The target was an HMA domain-containing protein from Gammaproteobacteria.

Target sequence: MPNTCTDVMIHIVEELDDASINAIERELSSVDGVVSACVNEKARHLILVDYDPANIHASDLLHKVEHRGLHAQLVGL

Starting nanobody (VHH), numbered sequentially along the chain: DVQLVESGGGLVQPGGSLRLSCAASESISSYPLMAWYRQGPGEQRELVAVILLNGKQYYADSVKGRFTISRDNAKNMVYLLMSNLRPEDTAVYYCNRTGLPPWGQGTQVTVSS

Predicted complex (target, then binder):
Amino acid sequence: MPNTCTDVMIHIVEELDDASINAIERELSSVDGVVSACVNEKARHLILVDYDPANIHASDLLHKVEHRGLHAQLVGL
Amino acid sequence: DVQLVESGGGLVQPGGSLRLSCAASESISSYPLMAWYRQGPGEQRELVAVILLNGKQYYADSVKGRFTISRDNAKNMVYLLMSNLRPEDTAVYYCNRTGLPPWGQGTQVTVSS
């Protein structure tokens, strides 16, 4: 399929409040190459990110989360 | 208040296989995802696999290609099929829907010669 995006899940170790979760969602959603970044409130330690792998690497997304002082891991397809 | 009960663990030799089961006390179709975590000796709990309602599966790099998460809606069960097991897979395995307490008792998997 031409122009296919992919997704990755970012697992965050720390328990975060709503403000921190919303800030991370906004930051990741604003990255060039990211289509969406969403946290389900019933699974708050997991962020599902849809992105264009031609524009950005999953490791770049992980680094942004880690720069907030958080411990995280990528969980992929 | 959901109850999640893990089973199927045991002692297995390297290269072996096990199938873990997670029985839920209520329908799992109301959860956006189900997950398996594990905690090895002296380690923090880590995410192993996730399965979404739409059937998409996600894996930690350390288990990709060896573990398979699946679900059976009719039986209200989630499974983790583990193959080609290694000593570093030794851990207590937990299923969970949020990544938060409460955690079940878990099921011990020990990979040793």

Every structure and binding outcome here was computed, and none was measured.

## Variant 1: Thr98 to Tyr

Thr98 to Tyr, in the binder's CDR3, was predicted to be neutral for binding. Threonine had only grazed the target's Lys42, Ala43 and His45, whereas the larger tyrosine rested against Lys42 and Ala43. Binder Leu100 meanwhile lost its contact with target Glu15, which may have offset the added packing. The starting design remained the baseline.

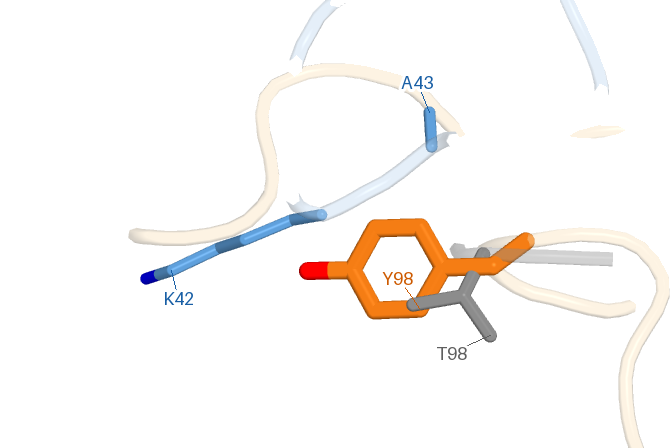
Thr98 to Tyr, with the old side chain in gray, the new one in orange, and target Lys42 and Ala43 in blue. In every panel, a dashed line is a polar contact in that particular model; the text counts only contacts that most of the models share.

## Variant 2: Tyr58 to Lys, Arg97 to Pro

There was reason to expect that Tyr58 to Lys in CDR2, together with Arg97 to Pro in CDR3, weakened binding. Tyr58 had hydrogen-bonded to target Asp7 and lain against Asp7, Met9, Leu48, Val75, Gly76 and Leu77, while Arg97 had only brushed target Lys42 and Ala43. The variant could not be placed reliably on the target and was dropped. Losing the ring or constraining the backbone with proline could each have been responsible.

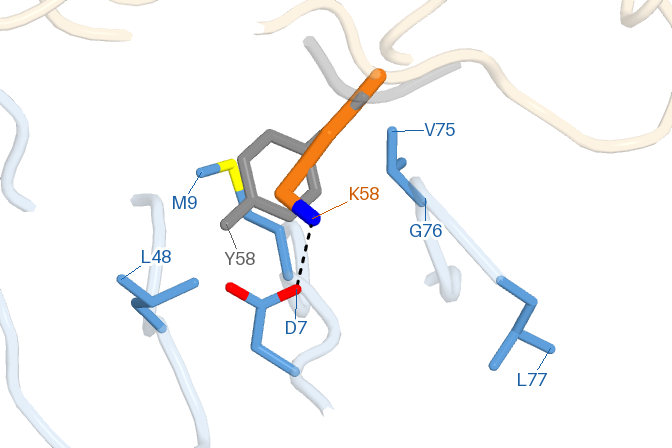
Tyr58 to Lys, with target Asp7, Met9, Leu48, Val75, Gly76 and Leu77.

## Variant 3: Tyr58 to Phe

The prediction marked Tyr58 to Phe as probably a neutral change. Without the hydroxyl, the hydrogen bond to target Asp7 disappeared, but the ring kept all its packing partners and added target Val8. This suggested that the ring mattered more than the hydrogen bond. The baseline kept tyrosine.

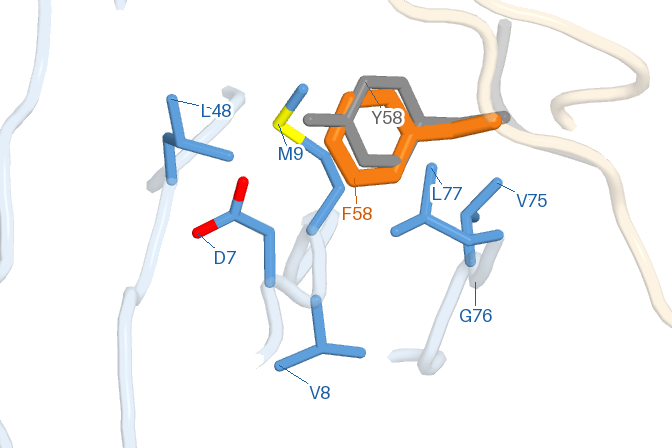
Tyr58 to Phe, with target residues including Asp7, Val8, Met9 and Leu48.

## Variant 4: Gly99 to Asp

The binder carrying Gly99 to Asp in CDR3 far outperformed the baseline in predicted binding. Glycine had scarcely reached target His45. Aspartate packed against it and hydrogen-bonded to target His11, and pairing a carboxylate with these histidines plausibly explained the gain. Elsewhere, binder Thr98 replaced Leu33 against target Leu46, and binder Leu100 lost its packing with target Glu15 and His45. This variant became the baseline.

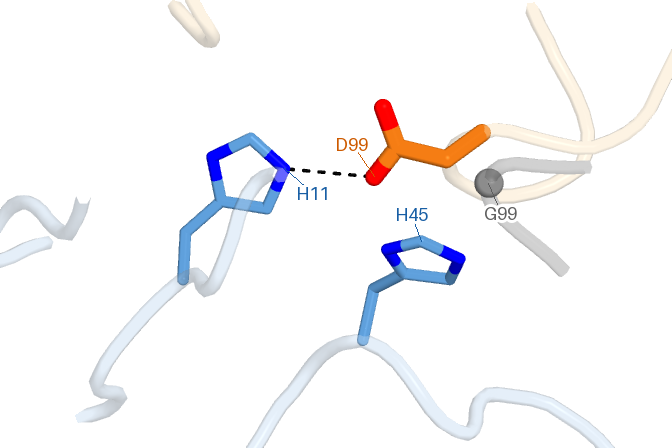
Gly99 to Asp, with target His11 and His45.

## Variant 5: Tyr31 to Ile

Tyr31 to Ile, in CDR1, was predicted to be strongly unfavorable for binding. Neither residue touched the target consistently, and the only contact change was the return of binder Leu33 to target Leu46, so the contacts did not explain the result. Tyrosine, which may have supported the loop's shape, was retained.

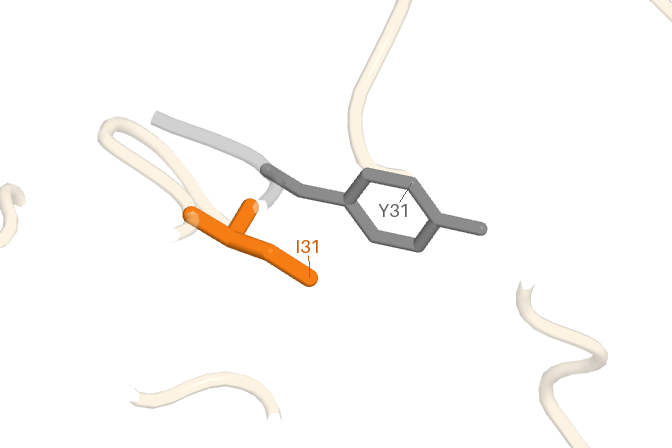
Tyr31 to Ile, with no target residue near enough to draw.

## Variant 6: Pro32 to Glu

Pro32 to Glu, also in CDR1, was expected to make binding weaker. Proline had rested against target Lys42. Glutamate contacted target Asn40 instead and formed no salt bridge with the lysine, despite their opposite charges. Target Leu46 also traded binder Thr98 for Leu33. Proline's fit against Lys42 may have been the important loss, and the baseline was unchanged.

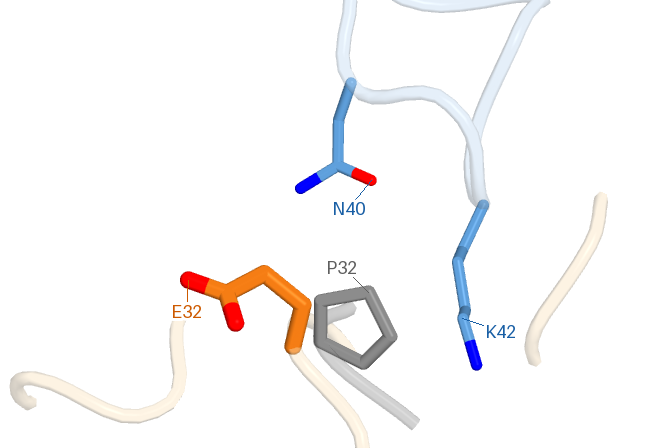
Pro32 to Glu, with target Asn40 and Lys42.

## Variant 7: Tyr58 to Glu

By prediction, Tyr58 to Glu probably made a much worse binder. No reliable bound arrangement emerged, so new contacts could not be assigned. A likely cause was the removal of the aromatic ring from the largely nonpolar patch around target Met9, Leu48 and Val75. The substitution was discarded.

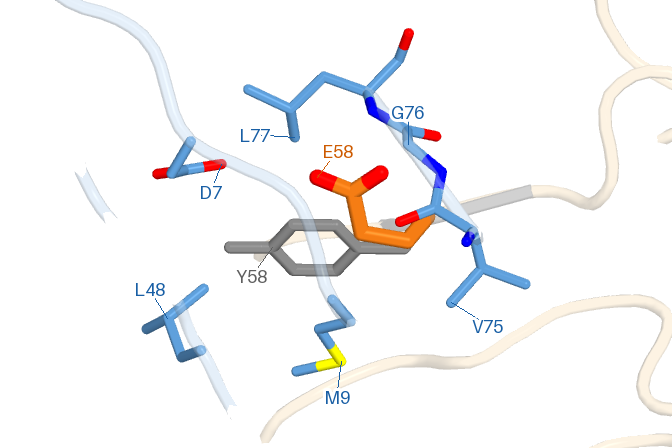
Tyr58 to Glu, laid onto the earlier design's pose, with target residues including Asp7, Met9, Leu48 and Val75.

## Variant 8: Ser30 to Gly, Leu52 to Thr

With Ser30 to Gly in CDR1 and Leu52 to Thr in CDR2, the binder surpassed the baseline in modelled binding. Serine had only skimmed target Lys42, whereas Gly30 hydrogen-bonded to it through the backbone, perhaps helped by glycine's flexibility. Position 52 stayed in marginal contact with target Met9, and binder Leu33 regained target Leu46. Neither substitution could be credited alone, and both entered the baseline.

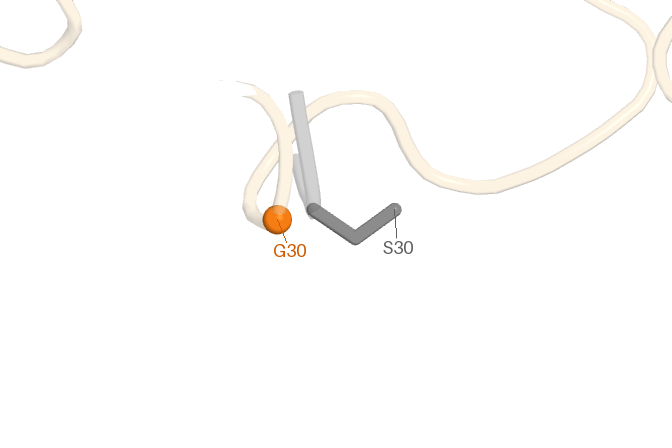
Ser30 to Gly, with no target residue near enough to draw.

## Variant 9: Pro32 to Glu, Leu100 to Glu

Pro32 to Glu, combined with Leu100 to Glu in CDR3, was computed to be unfavorable for binding. In this baseline Pro32 lay against target Asn40 and Lys42, but Glu32 only grazed Asn40. Leu100 had brushed target Lys42, and Glu100 found no lasting partner. Binder Gly30 lost its hydrogen bond to Lys42, and binder Leu33 left target Leu46. Loosened CDR1 contacts were a plausible cause, though the substitutions' shares were unclear. Neither was kept.

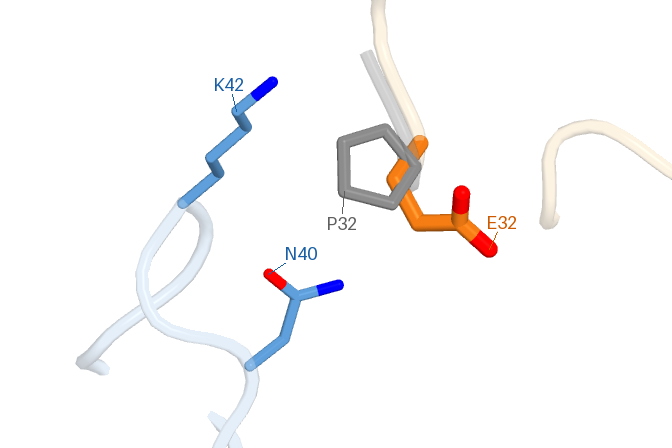
Pro32 to Glu, with target Asn40 and Lys42.

## Variant 10: Pro32 to Trp, Leu100 to Trp

There was reason to expect that Pro32 to Trp with Leu100 to Trp made binding much weaker. Trp32 kept contact with target Asn40 but not Lys42. Trp100 gained packing against target His11, Val13 and His45, and binder Tyr37 hydrogen-bonded to His11. However, binder Asp99 lost both histidines, and Gly30 lost its bond to target Lys42. The bulky rings seemed to have displaced better interactions than they supplied, so the baseline stood.

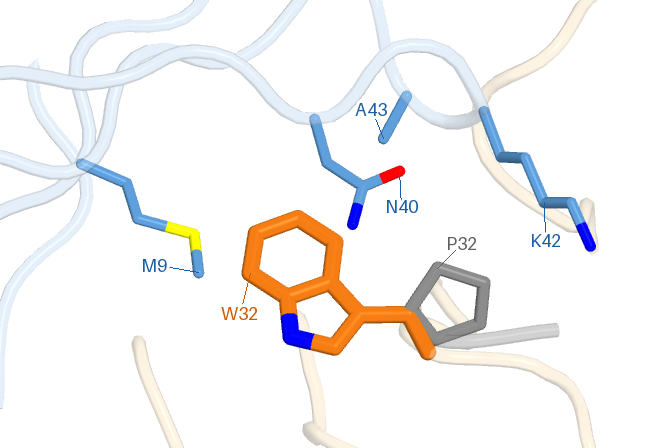
Pro32 to Trp, with target Met9, Asn40, Lys42 and Ala43.

## Variant 11: Tyr58 to Leu

The prediction marked the Tyr58 to Leu variant as probably a far worse binder. Tyrosine had spread across the target's strands, whereas the leucine variant had no dependable placement and was set aside. Since phenylalanine had been tolerated, hydrophobicity alone appeared insufficient: this patch seemed to need a broad, flat ring.

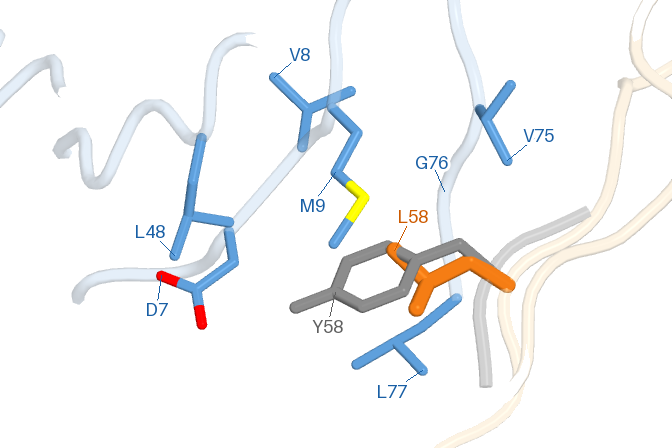
Tyr58 to Leu, with target residues including Asp7, Met9, Leu48 and Val75.

## Variant 12: Lys56 to Met

The binder carrying Lys56 to Met in CDR2 fell short of the baseline in predicted binding. Both side chains packed against target Leu77, but only lysine formed a salt bridge with target Asp7. With no other contact changing, the lost charge pair was the likely cause. Lysine stayed.

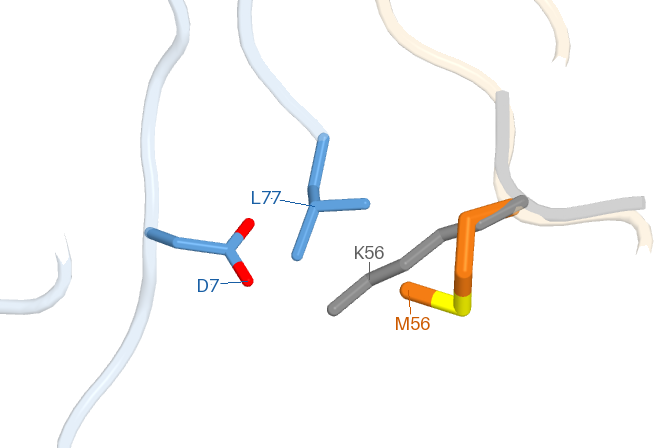
Lys56 to Met, with target Asp7 and Leu77.

## Variant 13: Arg97 to Thr

Arg97 to Thr was predicted to be highly unfavorable for binding. Both residues made only glancing contact with target Lys42, and the sole loss was between binder Val50 and target Leu46. That hardly explained so large an effect. Arginine may have helped organize CDR3, and it was retained.

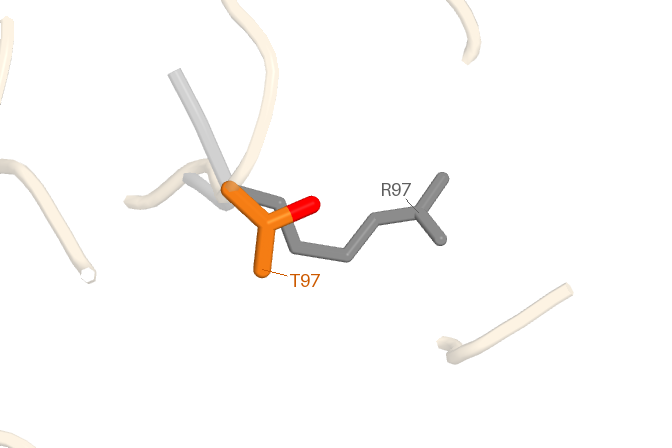
Arg97 to Thr, with no target residue near enough to draw.

## Variant 14: Tyr58 to Arg

Tyr58 to Arg was expected to weaken binding greatly. Although arginine could in principle pair with target Asp7, no trustworthy complex emerged. A complementary charge apparently could not replace the ring's extensive packing, and the baseline kept tyrosine.

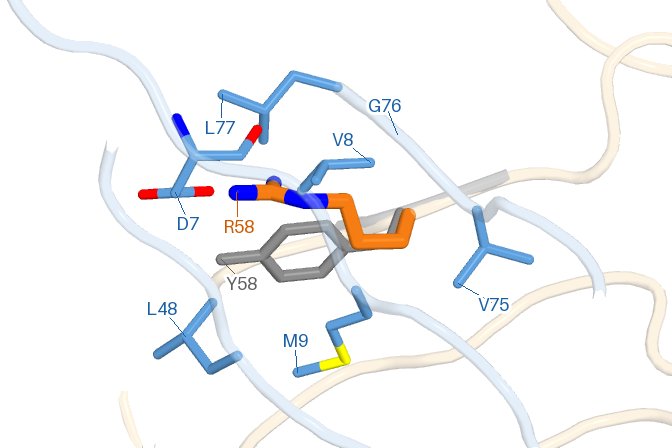
Tyr58 to Arg, laid onto the earlier design's pose, with target residues including Asp7, Met9, Leu48 and Val75.

## Variant 15: Leu33 to Tyr

By prediction, Leu33 to Tyr in CDR1 probably made a better binder. Tyrosine touched the same target residues as leucine, namely Met9, Ala43 and Leu46, so no new partner accounted for the gain. The larger ring may have covered this nonpolar surface more fully. The variant became the baseline.

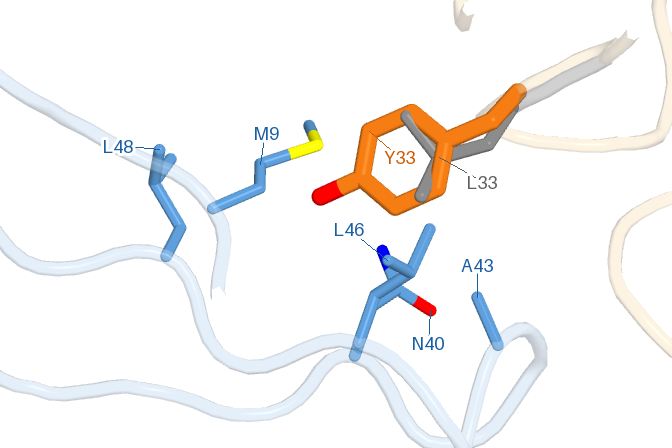
Leu33 to Tyr, with target Met9, Asn40, Ala43, Leu46 and Leu48.

## Variant 16: Pro32 to Arg

With Pro32 to Arg, the binder trailed the baseline in modelled binding. Arginine kept contact with target Asn40 but lost Lys42. Target His11 gained packing and a hydrogen bond with binder Tyr37 while losing its bond to Asp99. Acidic, aromatic and basic replacements had all given up the packing against Lys42, suggesting that proline's compact, rigid shape mattered more than charge. Proline stayed.

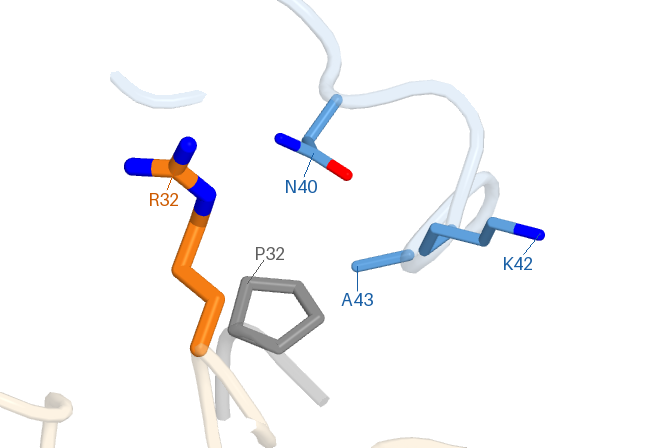
Pro32 to Arg, with target Asn40, Lys42 and Ala43.

## The resulting design

Variant 15 was the best overall, carrying Ser30 to Gly, Leu33 to Tyr, Leu52 to Thr and Gly99 to Asp. It was predicted to bind far better than the starting nanobody, through a confidently modelled interface.

Final sequence: DVQLVESGGGLVQPGGSLRLSCAASESISGYPYMAWYRQGPGEQRELVAVITLNGKQYYADSVKGRFTISRDNAKNMVYLLMSNLRPEDTAVYYCNRTDLPPWGQGTQVTVSS

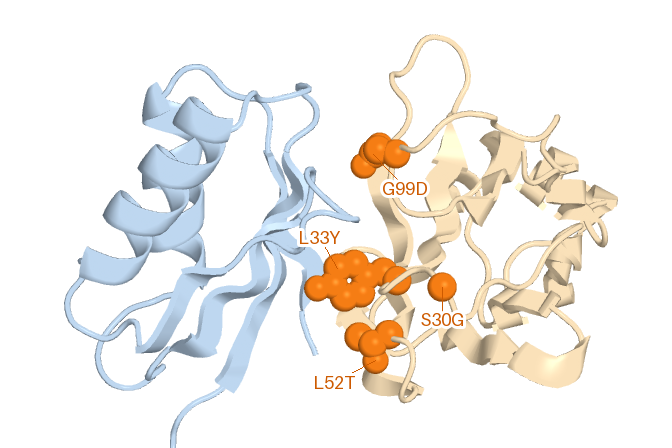
The final complex, with the target in pale blue, the binder in pale orange, and side chains that differ from the start as orange spheres.

## What the predictions favored

On the target's strands, the predictions favored an aromatic ring, Tyr or Phe, at binder position 58 and a positive Lys56 opposite target Asp7. They preferred Tyr33 over the patch formed by target Met9, Ala43 and Leu46, and Asp99 against target His11 and His45. At the target's Asn40 and Lys42 loop they favored Pro32, along with Gly30, whose benefit was seen only together with Thr52.

Binder Leu47 and Val50 added nonpolar packing, while Tyr59 and Lys64 hydrogen-bonded to the target's backbone at Gly76 and Leu77, although none of these was varied.

The predictions argued against nonaromatic residues at binder position 58, removing the charge at 56, replacing Pro32, and adding bulk that cost Asp99 its histidine contacts. They also favored keeping Tyr31 and Arg97, where substitution was costly despite little direct contact with the target.